# Minibinder designs against a Corynebacterium bovis ParA family protein

Target, a ParA family protein from Corynebacterium bovis: MRIAIVNTKGGVGKTTSSIYLATAAAREGIPATIFDADTQGSASEWAGTAKADGIDLPWRVTSVTQYHLATMVGDSSEGEIQIIDCPPKDPQIVNEAIRAADFVIVPTQPTGIDMSRVWKTLEHLGDTPAAVLLTAVRLNTNLLRDAQAALDDQNVPYFDTVIAQREAIRAAMSTVPSKLFGYDDVLHEIQEEMK

Starting binder: QLDFLDAEKYKPNDTALYDPFEEVTLDFLEEKGIDPDSKEVFAYVMEASFAIVGFLRALKKGDKELAQKHLDKLKEIIEKFFDKNSN

Here is the predicted structure of the unmutated complex.
Amino acid sequence: MRIAIVNTKGGVGKTTSSIYLATAAAREGIPATIFDADTQGSASEWAGTAKADGIDLPWRVTSVTQYHLATMVGDSSEGEIQIIDCPPKDPQIVNEAIRAADFVIVPTQPTGIDMSRVWKTLEHLGDTPAAVLLTAVRLNTNLLRDAQAALDDQNVPYFDTVIAQREAIRAAMSTVPSKLFGYDDVLHEIQEEMK
Amino acid sequence: QLDFLDAEKYKPNDTALYDPFEEVTLDFLEEKGIDPDSKEVFAYVMEASFAIVGFLRALKKGDKELAQKHLDKLKEIIEKFFDKNSN
Repeated sequence: MRIAIVNTKGGVGKTTSSIYLATAAAREGIPATIFDADTQGSASEWAGTAKADGIDLPWRVTSVTQYHLATMVGDSSEGEIQIIDCPPKDPQIVNEAIRAADFVIVPTQPTGIDMSRVWKTLEHLGDTPAAVLLTAVRLNTNLLRDAQAALDDQNVPYFDTVIAQREAIRAAMSTVPSKLFGYDDVLHEIQEEMK
Repeated sequence: QLDFLDAEKYKPNDTALYDPFEEVTLDFLEEKGIDPDSKEVFAYVMEASFAIVGFLRALKKGDKELAQKHLDKLKEIIEKFFDKNSN
């Protein structure tokens, strides 16, 4: 199964979602590969730093170009999870990642400005299955509920799982995350949807 | 100031409208010291975003008159929010 992670804003964990989702797959014995399509190489830097510190990663990272994405055809190998970590501001790479994906995750914070960018991203998805992942959720449940209501009003799918704002998520940078903070449930929701 | 609210400036499937809308909104919030994470800002941006979605759907159908009606609605939403928060 190939999953693209697409957002238009940094700082909410496009790369973090890629790492945590790959870690969740690996914990279930599912081979996982992150295709790092970001020119800054944040997922590759995460892996490189972890290896330099002697940390053994349970998943693989490889850099990909627009050409590599454009030549991806068909489904991933059965029993494998491939994750495309997209750059925030390269429409050509984002469009190729969406075309190559079986499922698209759109991570976003439940704030007005961040939510408005979801609508922009959705116009590029076509018929590709997708869902919004509400991330960096503060304990302000009213804003979360308002974000979910806005998605419901526009018939936009979103994960039942939300990813809370946690220092531990940021503190796991360049390591193998020890706690998954709901990303295992995100993986299970995708697997259920893709049956 | 709101010159981007002209349907003639956009091609079908053109999502460029989001950029100047976001810019003008963020500039106003900063100028007035308004918390961008507040419930009032959320309601404003969602209402504006729904008008933008209506505009994009009308553009996709080639209905310029309907597309401009959605931009006129967006203008009303922006102006009401800016007037309400101008003190």

Every binding outcome here is computed from the interface of a predicted structure, and nothing is measured.

1. D37L, in a binder loop, gives a poorer predicted binder than the starting design, which serves as the reference. Asp37 forms a salt bridge with target Arg138, and leucine has no charge to maintain it. That loss may matter, but the new complex is too uncertain for its contacts to be read.

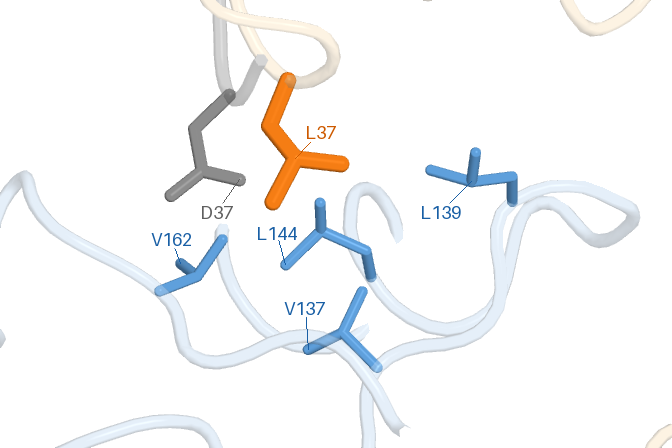
D37L with the old binder laid onto the new pose, showing the old side chain in gray, the new one in orange and target Val137, Leu139, Leu144 and Val162 in blue. Each close-up shows one of several predicted models, with close polar atoms joined by dashes; the text goes by what most predictions agree on, which may be fewer bonds.

2. Y18L, S49F and F50H together make a poorer predicted binder. In the reference, Tyr18 on binder helix 1 lies against target Trp119 and Lys120, while Ser49 and Phe50 on helix 2 meet target Trp119 and Gln154, respectively. The changes redistribute bulk around the tryptophan, but no reliable pose emerges and their effects cannot be separated.

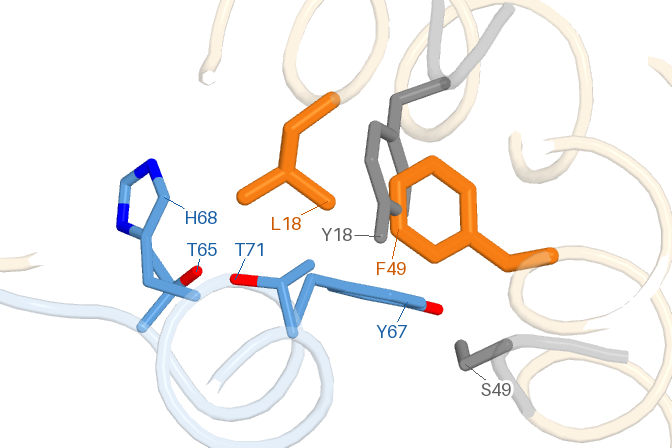
Y18L and S49F, with the old binder overlaid on the new pose, beside target Thr65, Tyr67, His68 and Thr71.

3. With T15W, F50L and R57T, the design is a poorer predicted binder. Thr15 on binder helix 1 originally rests on target Lys120 and Glu123, while the binder's Phe50 contacts target Gln154 and its Arg57 only grazes that residue. Tryptophan may be too large for position 15, though the uncertain model cannot single out a cause.

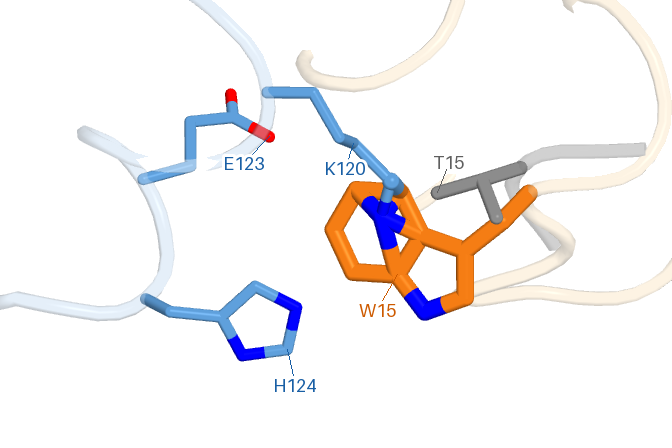
T15W near target Lys120, Glu123 and His124, with the old binder superimposed on the new pose.

4. E22N, on helix 1, yields a poorer predicted binder. Glu22 lies against target Ile113 and forms a salt bridge with target Arg117. Asparagine is shorter and neutral, so loss of the charge pair is a likely cause, although its own contacts are unresolved.

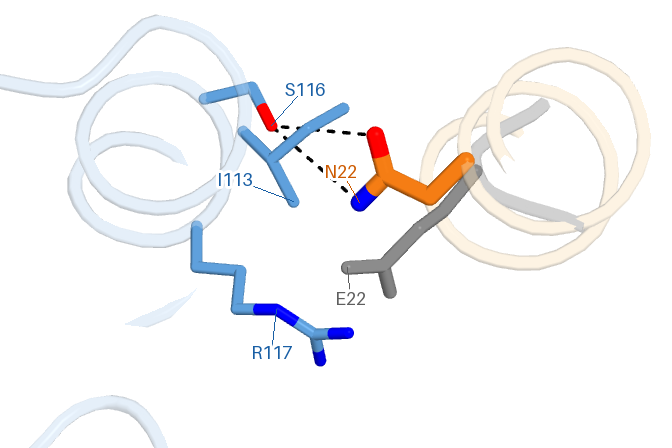
E22N with target Ile113, Ser116 and Arg117.

5. The F42K design is a poorer predicted binder. Phe42 on helix 2 covers a target patch made of Thr111, Gly112, Leu143, Asp146 and Ala147. With lysine, the binder has no dependable placement. A flexible, charged chain probably substitutes badly for a broad nonpolar ring, even with an aspartate nearby.

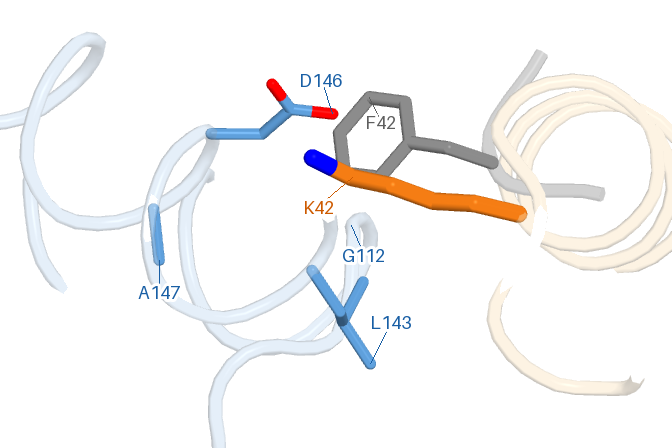
F42K near target Gly112, Leu143, Asp146 and Ala147, with the old binder laid onto the new pose.

6. Y18D produces a poorer predicted binder. The tyrosine ring that lies against target Trp119 and Lys120 gives way to a short, charged side chain, and the pose becomes uncertain. Aspartate could in principle pair with the lysine, but that apparently does not replace the ring's packing.

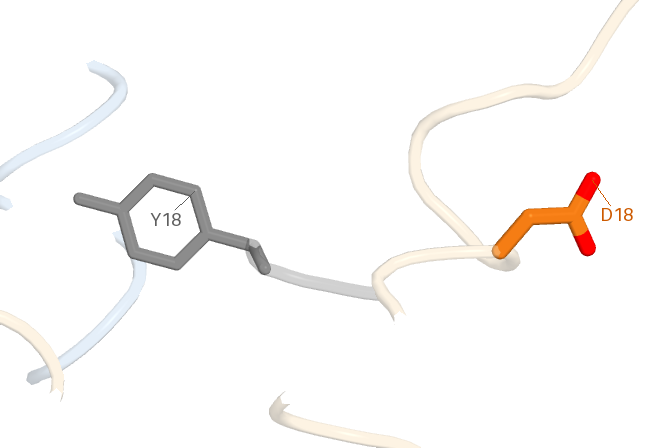
Y18D with the old binder overlaid on the new pose and no target residue close enough to draw.

7. M46F, on helix 2, results in a poorer predicted binder. Met46 fits among target Gly112, Met115, Trp119 and Ala150. Phenylalanine is also nonpolar, so its wider, rigid shape may be the problem, though the model is not firm enough to show a clash.

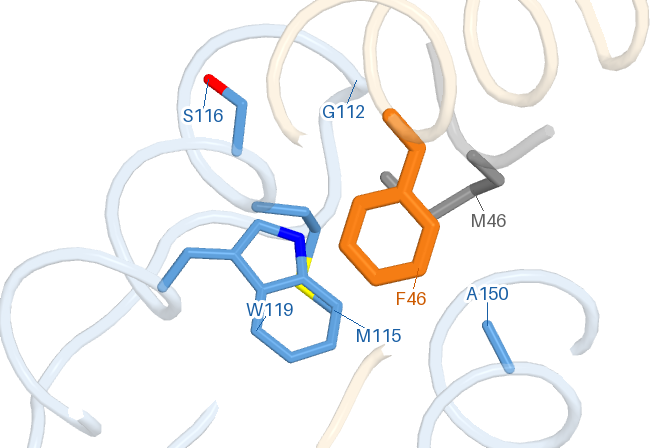
M46F with target Gly112, Met115, Ser116, Trp119 and Ala150.

8. Pairing T15W with F42K gives a poorer predicted binder. The changes affect Thr15, which meets target Lys120 and Glu123, and Phe42, which covers the patch around target Leu143. The new contacts cannot be assigned. Since F42K is unfavorable alone, this says little about the tryptophan.

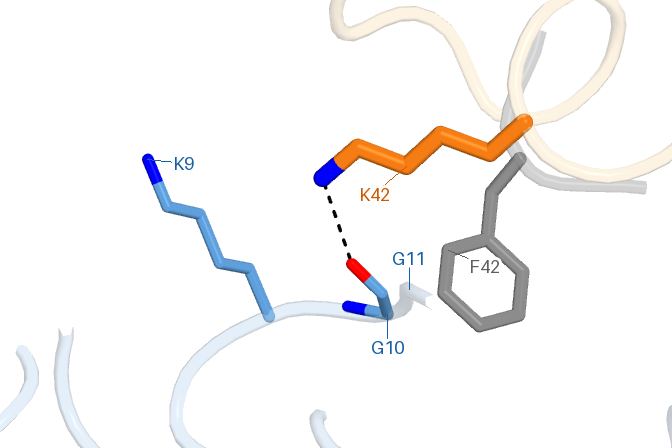
F42K near target Lys9, Gly10 and Gly11, with the old binder superimposed on the new pose.

9. The combination of Y18E, K39R and F42Q is a poorer predicted binder, with no trustworthy pose. Arginine keeps the charge that Lys39 on helix 2 uses to pair with target Asp146. The other changes remove the rings facing target Trp119 and Leu143 and seem the likelier causes, although neither is isolated.

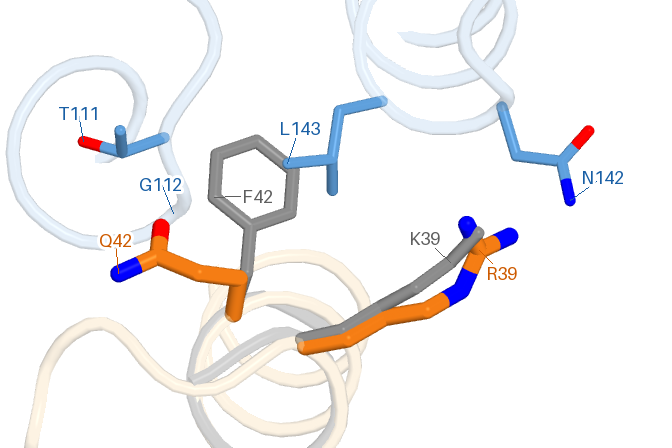
F42Q and K39R near target Thr111, Gly112, Asn142 and Leu143, with the old binder laid onto the new pose.

10. Y18L alone makes a poorer predicted binder. Leucine could offer nonpolar surface to target Trp119 and Lys120, yet the binder is not placed with confidence. Taken with Y18D, this suggests that the site favors tyrosine's reach and flat ring, and perhaps its hydroxyl.

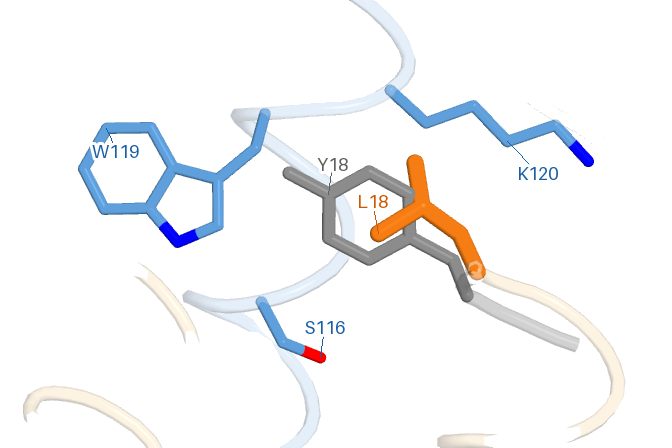
Y18L with target Ser116, Trp119 and Lys120.

11. D37E with S49V is a poorer predicted binder. Glutamate retains the charge that pairs Asp37 with target Arg138 but holds it farther out, while valine adds nonpolar bulk where Ser49 meets target Trp119. The resulting pose is too doubtful to show which change is responsible.

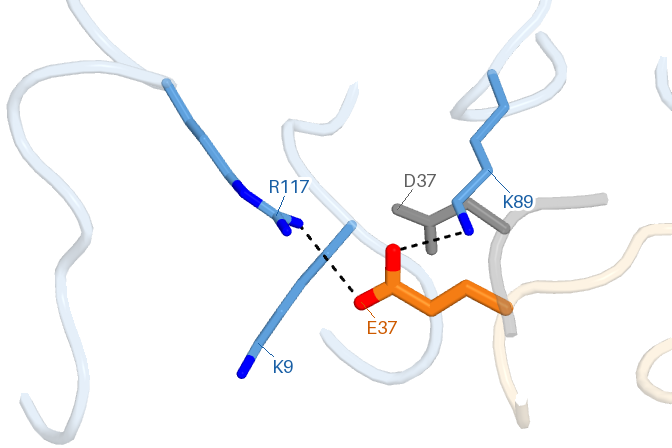
D37E near target Lys9, Lys89 and Arg117, with the old binder overlaid on the new pose.

12. L56N, on helix 2, gives a better predicted binder. Leu56 simply rests against target Glu123, whereas Asn56 forms a hydrogen bond with it. An amide that can donate hydrogen bonds plausibly suits this acidic neighbor better than a hydrocarbon does. This design becomes the reference.

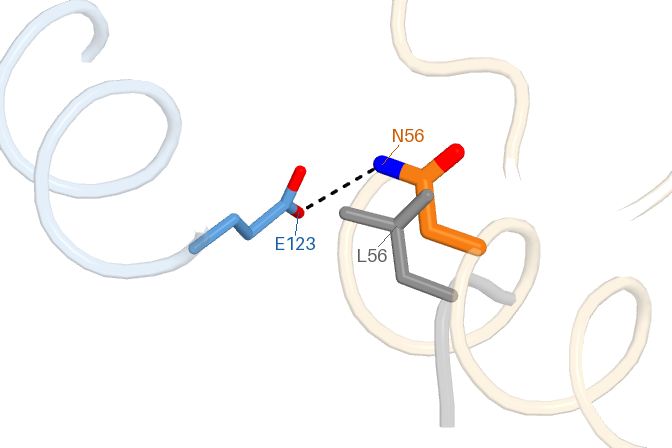
L56N with target Glu123.

13. Adding S49V and N85H makes a far better predicted binder. Ser49 only brushes target Ser116 and Trp119 in the reference, while Val49 packs against both, as suits a small nonpolar group beside an indole ring. Binder Lys39 also gains contact with target Asn142, and binder Lys60 a salt bridge with target Glu123. Position 85 on helix 3 has no consistent target contact before or after, so valine is the likelier contributor. It is not tested alone, however, and design 11 suggests that its value depends on the accompanying residues. Both changes join L56N in the reference.

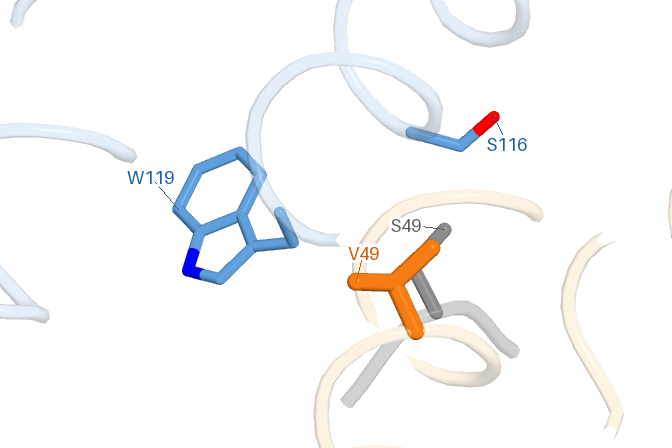
S49V with target Ser116 and Trp119.

14. With A7M in a loop and R57K and K61E on helix 2, the design is a better predicted binder. None of these positions holds a steady target contact in either model, so direct contacts do not explain the gain. Elsewhere, binder Thr15 gains a hydrogen bond to target His124, and binder Asn56 picks up packing and a hydrogen bond with target Glu123 relative to design 13. Binder Met46 loses contact with target Gly112, and the Lys60 salt bridge disappears. All three changes carry into the reference.

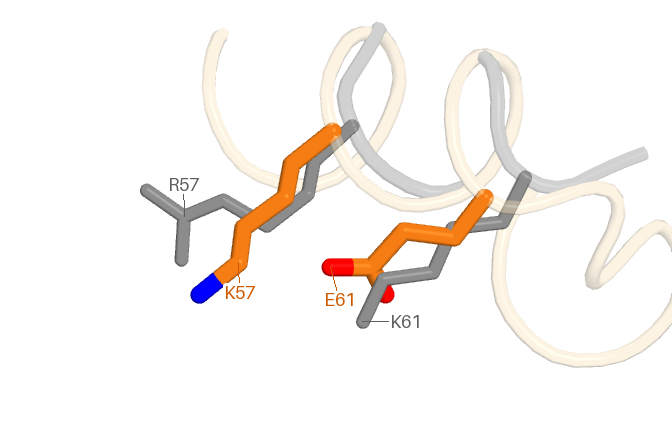
R57K and K61E, with no target residue near enough to draw.

15. T15D yields a poorer predicted binder. Asp15 still meets target Lys120 and Glu123 and keeps the hydrogen bond to target His124, but no longer packs against that histidine. Binder Asn56 loses its hold on Glu123, although binder Met46 regains target Gly112. Removing threonine's methyl group and placing a negative charge beside Glu123 may both contribute.

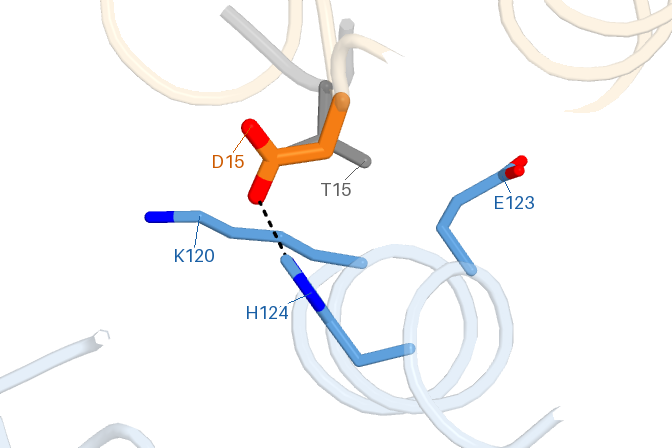
T15D with target Lys120, Glu123 and His124.

16. F42M, V45H and M46Y together give a far poorer predicted binder. In the reference, these helix 2 residues form a nonpolar cluster, with Phe42 over the patch around target Leu143, Val45 on target Gly112 and Met46 on target Trp119. Losing one ring and adding two more polar ones may spoil the fit, but there is no reliable pose to confirm it.

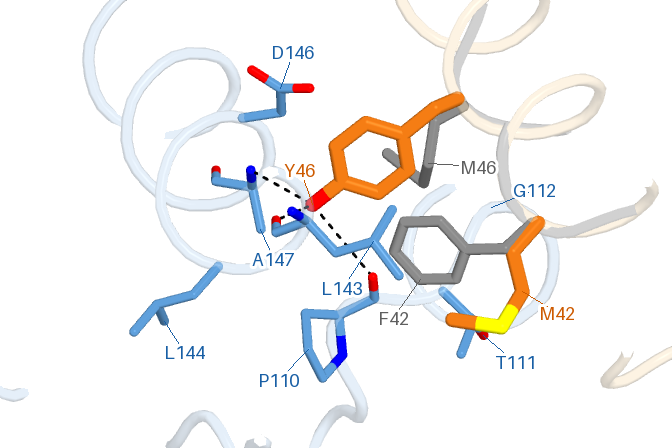
F42M and M46Y near target Thr111, Gly112, Leu143, Asp146 and Ala147, with the old binder laid onto the new pose.

17. The design carrying E22I, F42L and N56I is a much poorer predicted binder. The isoleucines can reproduce neither Glu22's salt bridge with target Arg117 nor Asn56's side-chain polarity beside target Glu123, and leucine offers less surface than Phe42. The placement is uncertain, and the loss cannot be assigned to any one change.

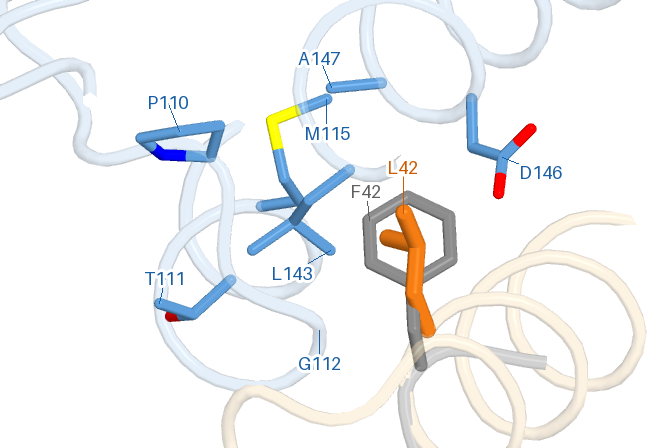
F42L with target Pro110, Thr111, Gly112, Met115, Leu143, Asp146 and Ala147.

18. E22W plus F42M makes a far poorer predicted binder. Trp22 forms a hydrogen bond with target Ser116 and lies against target Arg117 and Lys120, but gives up glutamate's salt bridge and its contact with target Ile113. Met42 keeps target Thr111 and Gly112 while losing Leu143, Asp146 and Ala147. The new contacts apparently do not offset these losses, though each change's share is unknown.

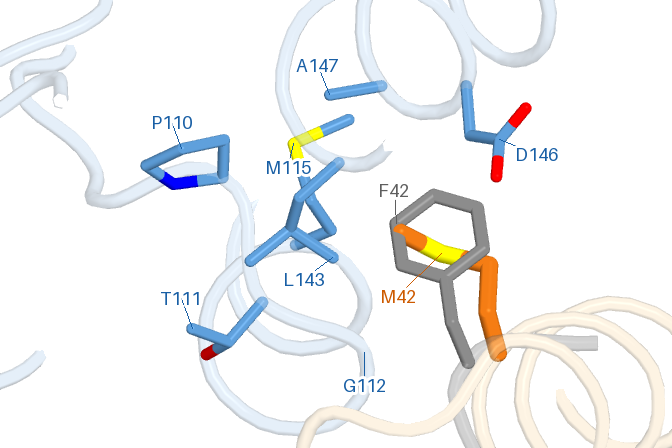
F42M with target Pro110, Thr111, Gly112, Met115, Leu143, Asp146 and Ala147.

Design 14 is the best overall and a far better predicted binder than the start, with a confidently modelled interface. It carries A7M, S49V, L56N, R57K, K61E and N85H.

Final binder: QLDFLDMEKYKPNDTALYDPFEEVTLDFLEEKGIDPDSKEVFAYVMEAVFAIVGFNKALKEGDKELAQKHLDKLKEIIEKFFDKHSN

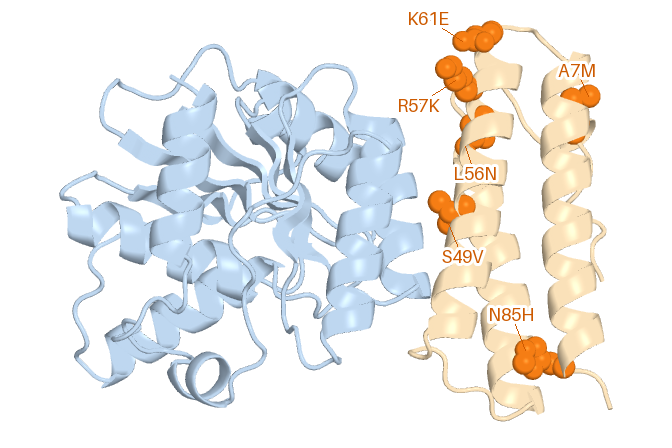
The whole final complex, with the target in pale blue, the binder in pale orange and side chains that differ from the start as orange spheres.

Against this target, the predictions favor a largely nonpolar binder surface around target Trp119, supplied by Tyr18, Met46, Val49, Phe50 and Val53. Within it, the preferred residues are tyrosine at 18, which also forms a hydrogen bond with target Glu123 in the final model, flexible methionine at 46 and probably a small nonpolar side chain at 49. An aromatic ring at binder position 42 spans the patch from target Thr111 and Gly112 to Leu143, Asp146 and Ala147. Binder Leu26 and Val45 cover target Ile113 and Gly112, respectively.

Around this core, the models favor matched polar groups. Binder Asp19 and Glu22 pair with target Lys120 and Arg117, while the binder's neutral Thr15 and Asn56 form hydrogen bonds with target His124 and Glu123. Aspartate remains preferred at binder position 37, although it ends up against target Thr111 without its original salt bridge. The predictions argue against removing the rings at binder positions 18 and 42, placing a ring at 46, neutralizing 22 or adding a negative charge at 15.